The starting design was a 123-residue nanobody that rested all three of its CDR loops on the strands and loops of a cupin domain-containing protein from an unclassified Streptomyces.

Target: MAGLVRKNFDSADETRPFRDGTGRLDLLMTNGGPVGRAVFEPGWHWTEHVGPLVGTDRCTAAHTAYMVSGRMKIVMDDGESTEYAAGDFMEVAPGHDAWVVGDEACVVLDWTGFGDYAKPRSG

Starting design: QVQLQESGGGLVQAGGSLRLSCAASERLSNIYKAGWFRQAPGREREFLAQILIKHNIKYYAESVKDRTTISRDNAKNTVYLEMNNLNADDTGIYFCAALKKARPGSGLDYDYWGQGTQVTVSS

Here is the predicted structure of the unmutated complex.
């Protein structure tokens, strides 16, 4: 295992588009596991644009993430909700839905939950 | 409304390189994304590269990503395309495109287009 790793999301190890052109996830495979940069376009909604790809009703991944830009509403299965905005650190437990708020794209960096995110179930 | 003007086309020898410029009529900070496309005679318009201006996030068509760079200079309100190792299949009209505001839809959706600049690769 190399002591120094240099990678760039513009040359990502893997890219996974969301349904209907609503964004994409770029993944880097690092010594510490996958790290993602996602762009979520206005109108993006997890249950509409990602859920069908992974075959679940809700996002089951935990996330440790940073909101680089934009605004996003996240609602937990128990009804707890919050809106994240640019500059926010995010911890999100499994069992949630999410959608972009407003007319700006969201850019998110995530260290934990994107390994199977938007990965087609039967492929 | 955004006006786009491409320049830098012309005759290029096979194995050579091109550097195209796309001057925008307003500040790049007011533009969500810009892209480059090309069209050979009798063929459909082909996506080459896209840049999300604010965060300098870049996306390339798989077929050209190893030899292509998109960049921008905010001070000059200009987006650039560099492509190396040209061959006859690179001959065509190259178009700059822009989307002012993010919206739901295709990640390749653009509202404003330049007139194009001809690139001809001689063997």
């Amino acid at each position: 295992m190399a002591g120094l790793v240099r990678k760039n999301f513009d040359s990502a190890d893997e890219t996974r588009p969301f349904r209907d052109g609503t964004g994409r996830l770029d993944l880097l495979m690092t010594n510490g596991g996958p790290v993602g940069r996602a762009v979520f376009e206005p109108g993006w909604h997890w249950t509409e644009h990602v859920g069908p790809l992974v075959g679940t009703d809700r996002c089951t991944a935990a996330h440790t993430a940073y909101m680089v830009s934009g605004r996003m509403k996240i609602v937990m299965d128990d009804g707890e909700s919050t809106e994240y905005a640019a500059g926010d650190f995010m911890e999100v437990a499994p069992g949630h839905d999410a959608w972009v708020v407003g007319d700006e794209a969201c850019v998110v960096l995530d260290w934990t939950g994107f390994g199977d995110y938007a990965k087609p179930r039967s492929g | 409304q955004v006006q786009l003007q491409e320049s830098g086309g012309g005759l290029v020898q096979a194995g050579g390189s091109l550097r195209l410029s796309c001057a925008a009529s307003e500040r790049l900070s007011n533009i969500y994304k810009a892209g480059w496309f090309r069209q050979a005679p009798g063929r459909e318009r082909e996506f080459l590269a896209q840049i999300l201006i604010k965060h300098n996030i870049k996306y390339y068509a798989e077929s050209v990503k190893d030899r292509t760079t998109i960049s921008r200079d905010n001070a000059k309100n200009t987006v650039y395309l560099e492509m190396n190792n040209l061959n006859a299949d690179d001959t065509g009209i190259y178009f700059c495109a822009a989307l002012k505001k993010a919206r739901p839809g295709s990640g390749l959706d653009y509202d404003y287009w330049g007139q194009g600049t001809q690139v001809t690769v001689s063997s």

Residues are numbered sequentially along each chain, not by an antibody scheme. The nanobody's CDR2 lay across target strands bearing Arg24, Arg37, Val39, Ser69 and Val107. CDR1 met the target's Glu41, and CDR3 reached its loop residues Pro42, Gly43 and Asp103. Every structure and binding effect described here was predicted by computation, not measured.

The first round made the CDR3 edits A102P and P104R. Both old residues packed against target Pro42, and Pro104 also against Gly43. The variant was a poorer predicted binder. Pro102 kept its contact, while Arg104 hydrogen-bonded to the target's Gly43 backbone and formed a salt bridge with Glu48. However, binder Lys101 lost its salt bridge to target Asp103, which may have outweighed those gains.

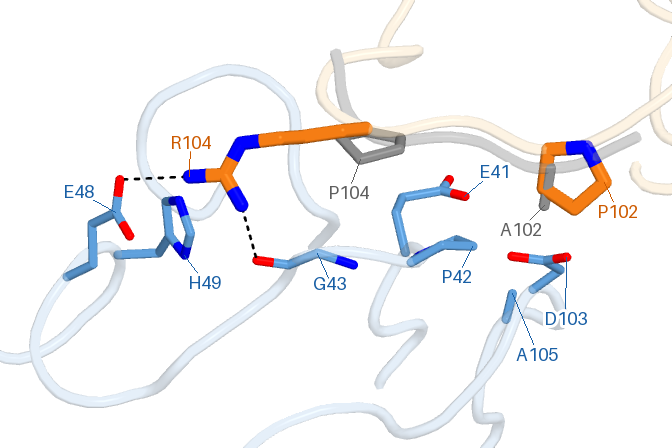
A102P and P104R near target Pro42, Gly43, Glu48 and Asp103, with old side chains gray, new ones orange and target residues blue. Dashes in these pictures mark polar contacts in a single prediction; the text goes by what most predictions agree on, which may be fewer bonds.

The second round combined I57E, G105L and S106A. Ile57 in CDR2 packed on target Arg37 and Val107, while Gly105 and Ser106 in CDR3 grazed the target's Asp20–Gly21 loop. Predicted binding was severely impaired, and no reliable pose emerged. A charge beside valine may have been costly, as may bulk in place of glycine.

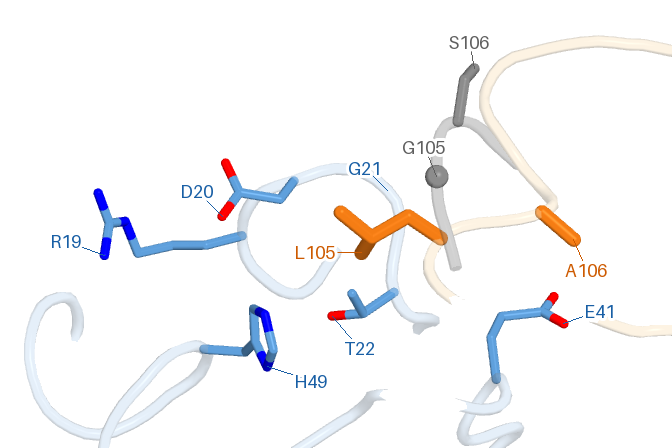
G105L and S106A, laid onto the earlier design's pose, near target Asp20, Gly21 and Thr22.

Next came P104A and D109S. Pro104 lay against target Pro42 and Gly43, and Asp109 had no lasting contact. Predicted binding was essentially unchanged, so the edits were dropped. Ala104 made a backbone hydrogen bond with target Pro42, and binder His55 gained packing on target Val107, perhaps offsetting the missing proline ring.

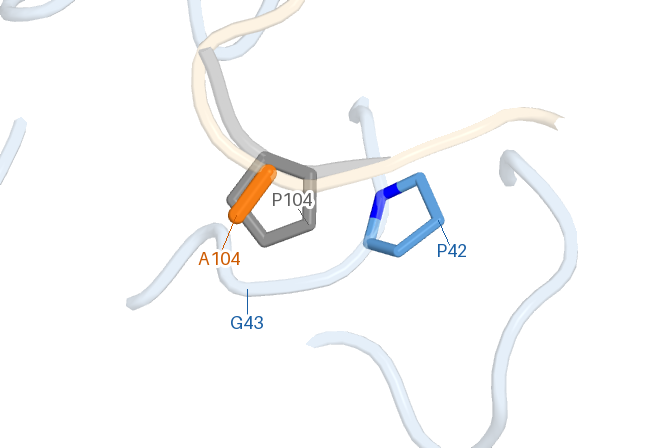
P104A beside target Pro42 and Gly43.

In round four, A102V and G105S replaced an alanine resting on target Pro42 and a glycine skimming Asp20 through Thr22. The pair was predicted to impair binding. Val102 packed on both Glu41 and Pro42 of the target, and Ser105 remained peripheral, so the contacts offered no clear explanation.

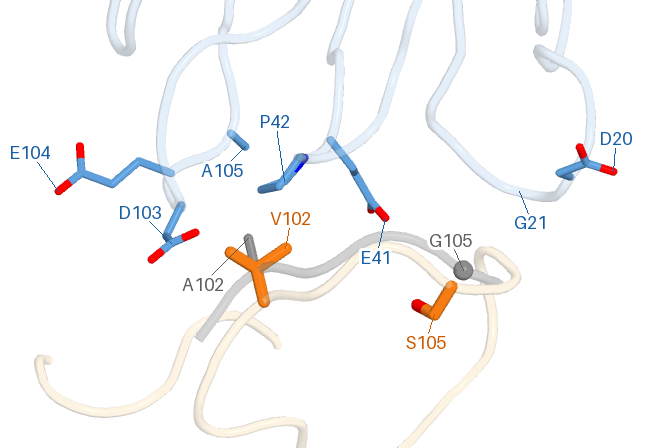
A102V and G105S near target Asp20, Gly21, Glu41 and Pro42.

Round five brought Y32R, K101N and R103K. Tyr32 in CDR1 hydrogen-bonded to target Glu41 and packed on it and Ala105. In CDR3, Lys101 paired with target Asp103, and Arg103 brushed Glu41 and Pro42. This was a far poorer predicted binder, with no dependable placement. Removing an aromatic contact and a salt bridge together was a plausible cause.

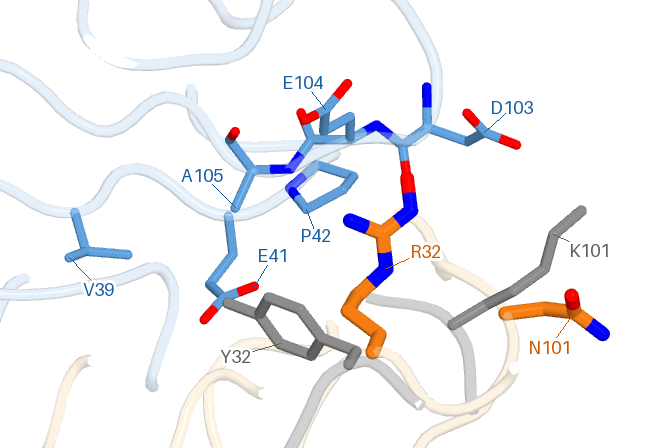
Y32R and K101N near target Glu41, Asp103 and Ala105.

Round six paired Y32D with G105L, changing the tyrosine on target Glu41 and the glycine near target Asp20. Predicted binding suffered greatly, and the pose became uncertain. Aspartate could have repelled Glu41, although the leucine may also have contributed.

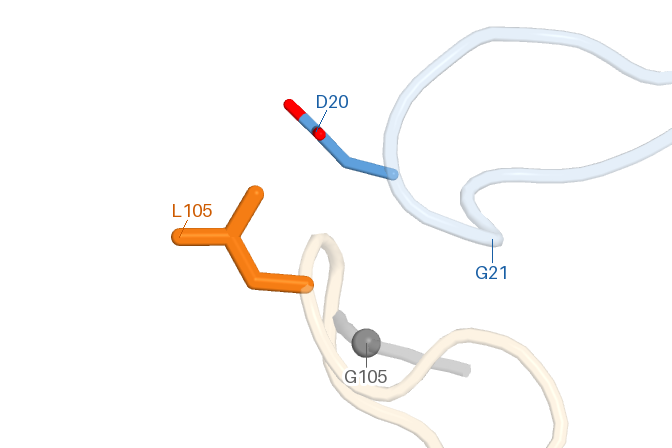
G105L beside target Asp20 and Gly21.

In round seven, Y32D accompanied I57L, altering the residues on target Glu41 and on Arg37 and Val107, respectively. Again the variant was a much poorer predicted binder and could not be placed reliably. Leucine preserved the hydrophobic character of position 57, so suspicion fell more on the lost tyrosine, though altered branching could also matter.

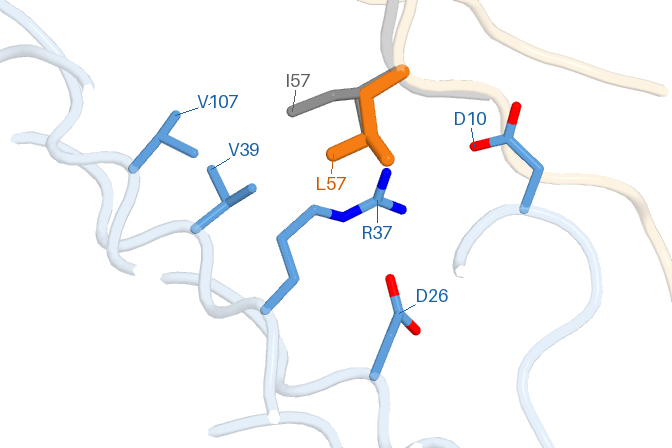
I57L, laid onto the earlier design's pose, near target Arg37, Val39 and Val107.

Round eight tried I57Y and S106L, replacing the isoleucine against target Arg37 and Val107 and the serine at the edge of Asp20 and Gly21. The edits were predicted to impair binding heavily, leaving no trustworthy pose. A tyrosine ring may have been too large for the space the isoleucine filled.

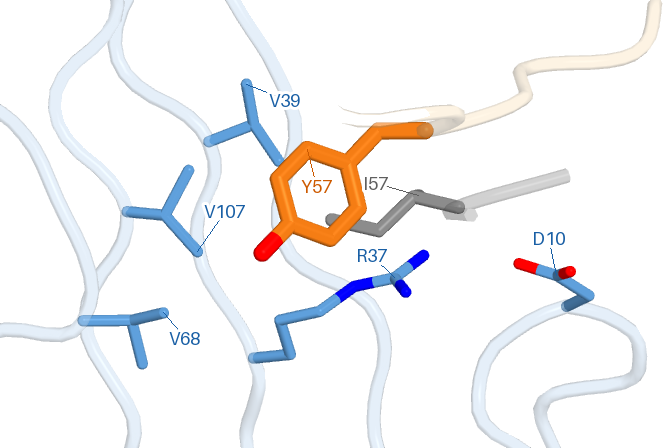
I57Y near target Arg37, Val39 and Val107.

Y32N and Y59F followed in round nine. Tyr32 bonded to target Glu41, and Tyr59 in CDR2 packed on target Arg24. The result was a far poorer predicted binder without a settled pose. Phenylalanine retained a ring whereas asparagine did not, making position 32 the likelier cause.

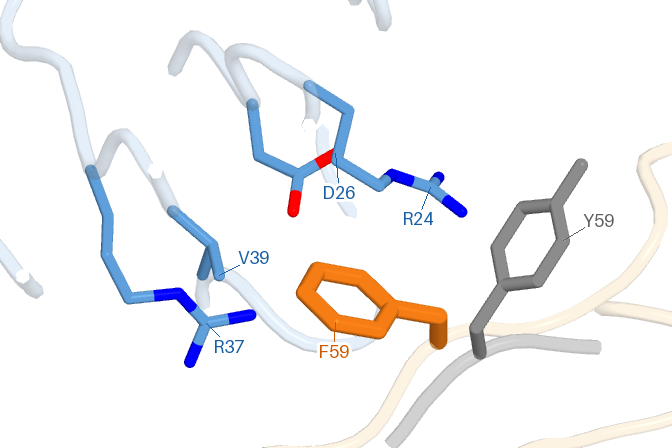
Y59F near target Arg24 and Arg37.

Round ten introduced A102P, S106K and L108D in CDR3. Ala102 packed on target Pro42, Ser106 grazed Asp20 and Gly21, and Leu108 had no regular partner. The combination was predicted to improve binding and became the best design so far. Pro102 stayed on target Pro42, Lys106 only brushed Asp20, and Asp108 hydrogen-bonded to the Gly21 backbone.

The pose also shifted. Binder Lys54 gained a salt bridge to target Glu104, Ile57 added packing on target Val39, and the backbone hydrogen bond of Lys58 moved from target Asp10 to Arg24. Binder Leu52 and His55 stopped packing on target Val39 and Ser69, respectively. This reseating probably helped, but no single edit could be credited.

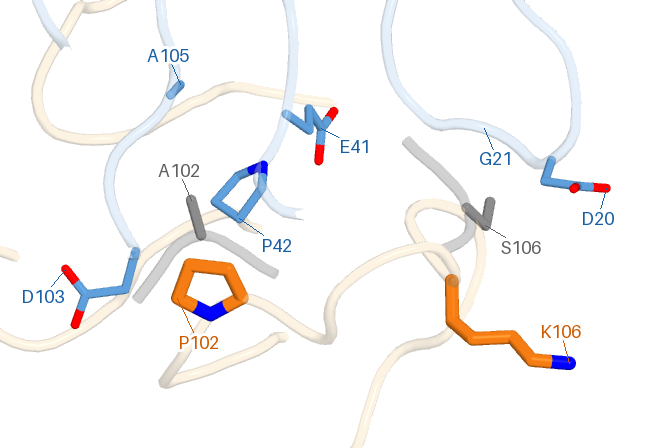
A102P and S106K near target Asp20, Gly21 and Pro42.

On that new design, round eleven tested K58D and K106Y. Lys58 packed on target Asp10 and made the backbone bond to Arg24, while Lys106 lay loosely by target Asp20. Predicted binding was sharply impaired, with no credible pose. Placing aspartate next to Asp10 may have caused repulsion, and both edits removed positive charge near acidic residues.

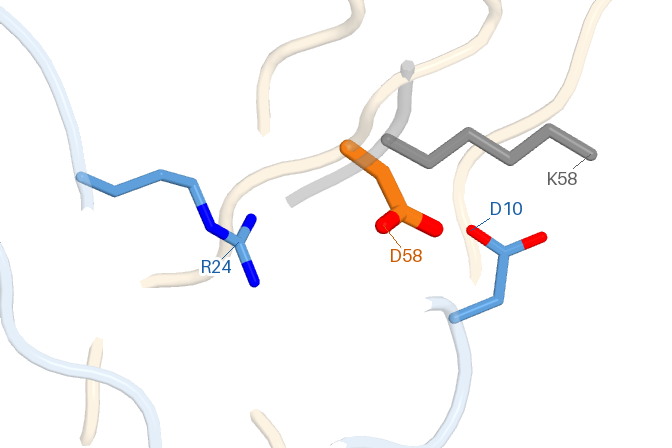
K58D near target Asp10 and Arg24.

Round twelve applied K58P and P104R, changing the lysine against target Asp10 and Arg24 and a proline that now only skimmed Pro42 and Gly43. This better predicted binder took over as the best design so far. Pro58 preserved both contacts, suggesting that the position needed no positive charge. Arg104 packed on target Pro42 and Gly43, hydrogen-bonded to the Gly102 backbone and formed a salt bridge with Asp103, on which binder Pro102 now also packed. The same arginine had reached Glu48 in round one, so its value probably depended on the pose and accompanying edits.

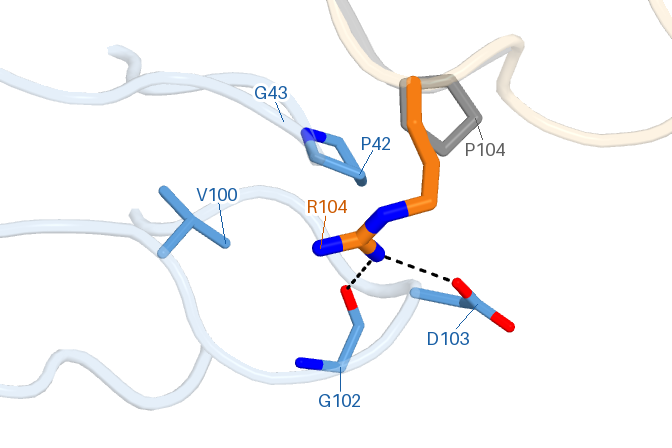
P104R near target Pro42, Gly43, Gly102 and Asp103.

Round thirteen made the CDR2 edits H55S, N56H and I57Q. His55 hydrogen-bonded to target Ser69 and packed on Val107, Asn56 brushed target Asp10, and Ile57 covered target Arg37, Val39 and Val107. The variant was a much poorer predicted binder, and its placement was unreliable. Serine and glutamine probably covered the valines less well.

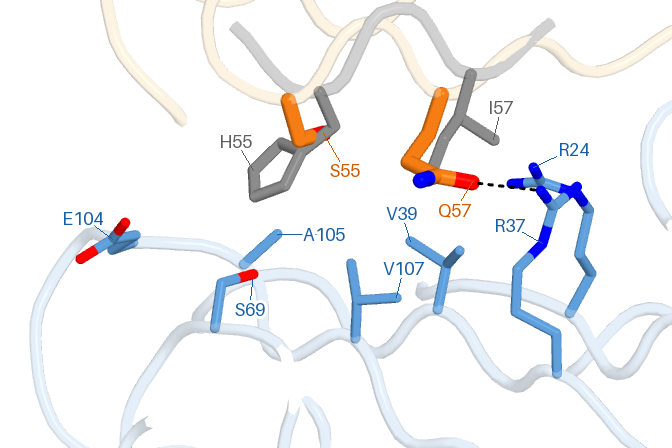
I57Q and H55S near target Arg37, Val39, Ser69 and Val107.

In round fourteen, D108W and D109K replaced two aspartates, the first by then scarcely reaching target Asp20 and Gly21, the second lacking a steady partner. The pair was predicted to improve binding and was carried forward. Trp108 packed on that target loop, and binder Arg104 added a hydrogen bond to the target's Val100 backbone. Lys109 made no consistent contact. The broad indole likely suited the exposed backbone at Gly21, and shedding negative charge near Asp20 may also have helped.

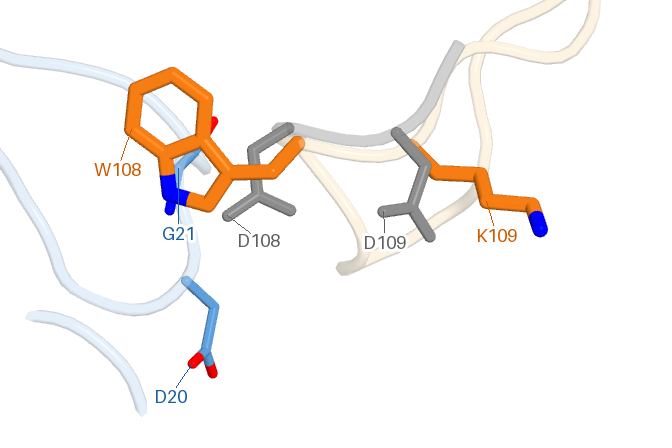
D108W and D109K near target Asp20 and Gly21.

Round fifteen combined K54A, H55L and G105S. Lys54 paired with target Glu104, His55 engaged target Ser69 and Val107, and Gly105 by now shared a backbone hydrogen bond with target Pro42. Predicted binding was greatly impaired. Ala54 and Ser105 had no stable contacts, and Leu55 only grazed the surface. Binder Ile57 also came off target Arg37 and Val107, and Arg104 off Pro42. Losing three polar links probably loosened both loops.

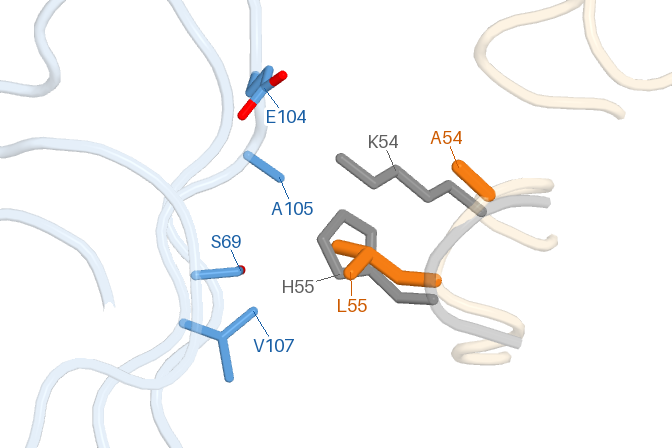
H55L and K54A near target Ser69, Glu104 and Val107.

The best design overall came from round fourteen. It carried K58P, A102P, P104R, S106K, L108W and D109K relative to the start, and was a far better predicted binder with a confidently modelled interface.

Final design: QVQLQESGGGLVQAGGSLRLSCAASERLSNIYKAGWFRQAPGREREFLAQILIKHNIPYYAESVKDRTTISRDNAKNTVYLEMNNLNADDTGIYFCAALKKPRRGKGWKYDYWGQGTQVTVSS

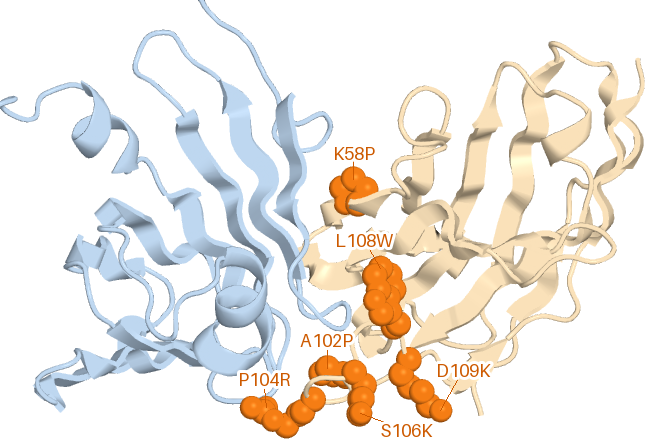
The final complex, with the target pale blue, the binder pale orange and side chains that differ from the start as orange spheres.

The predictions favored a binder that covered the target's small hydrophobic patch and met the surrounding acidic residues with positive charges. In CDR2, that meant aliphatic Ile57 on target Arg37, Val39 and Val107, His55 hydrogen-bonding to Ser69, and aromatic Tyr59 on Arg24. Binder Tyr32 and Lys33 engaged target Glu41, while Lys54 paired with target Glu104 and Arg104 with target Asp103. In CDR3, compact Pro102 and bulky Trp108 supplied packing, and Gly105 and Gly107 made backbone bonds to target Pro42 and Asp20.

The predictions disfavored every variant that replaced binder Tyr32, His55, Ile57 or Gly105, as well as those placing aspartate beside target Asp10 or Glu41. Because edits always came in groups, these preferences were inferences about individual positions, and they applied best to the pose in which they arose.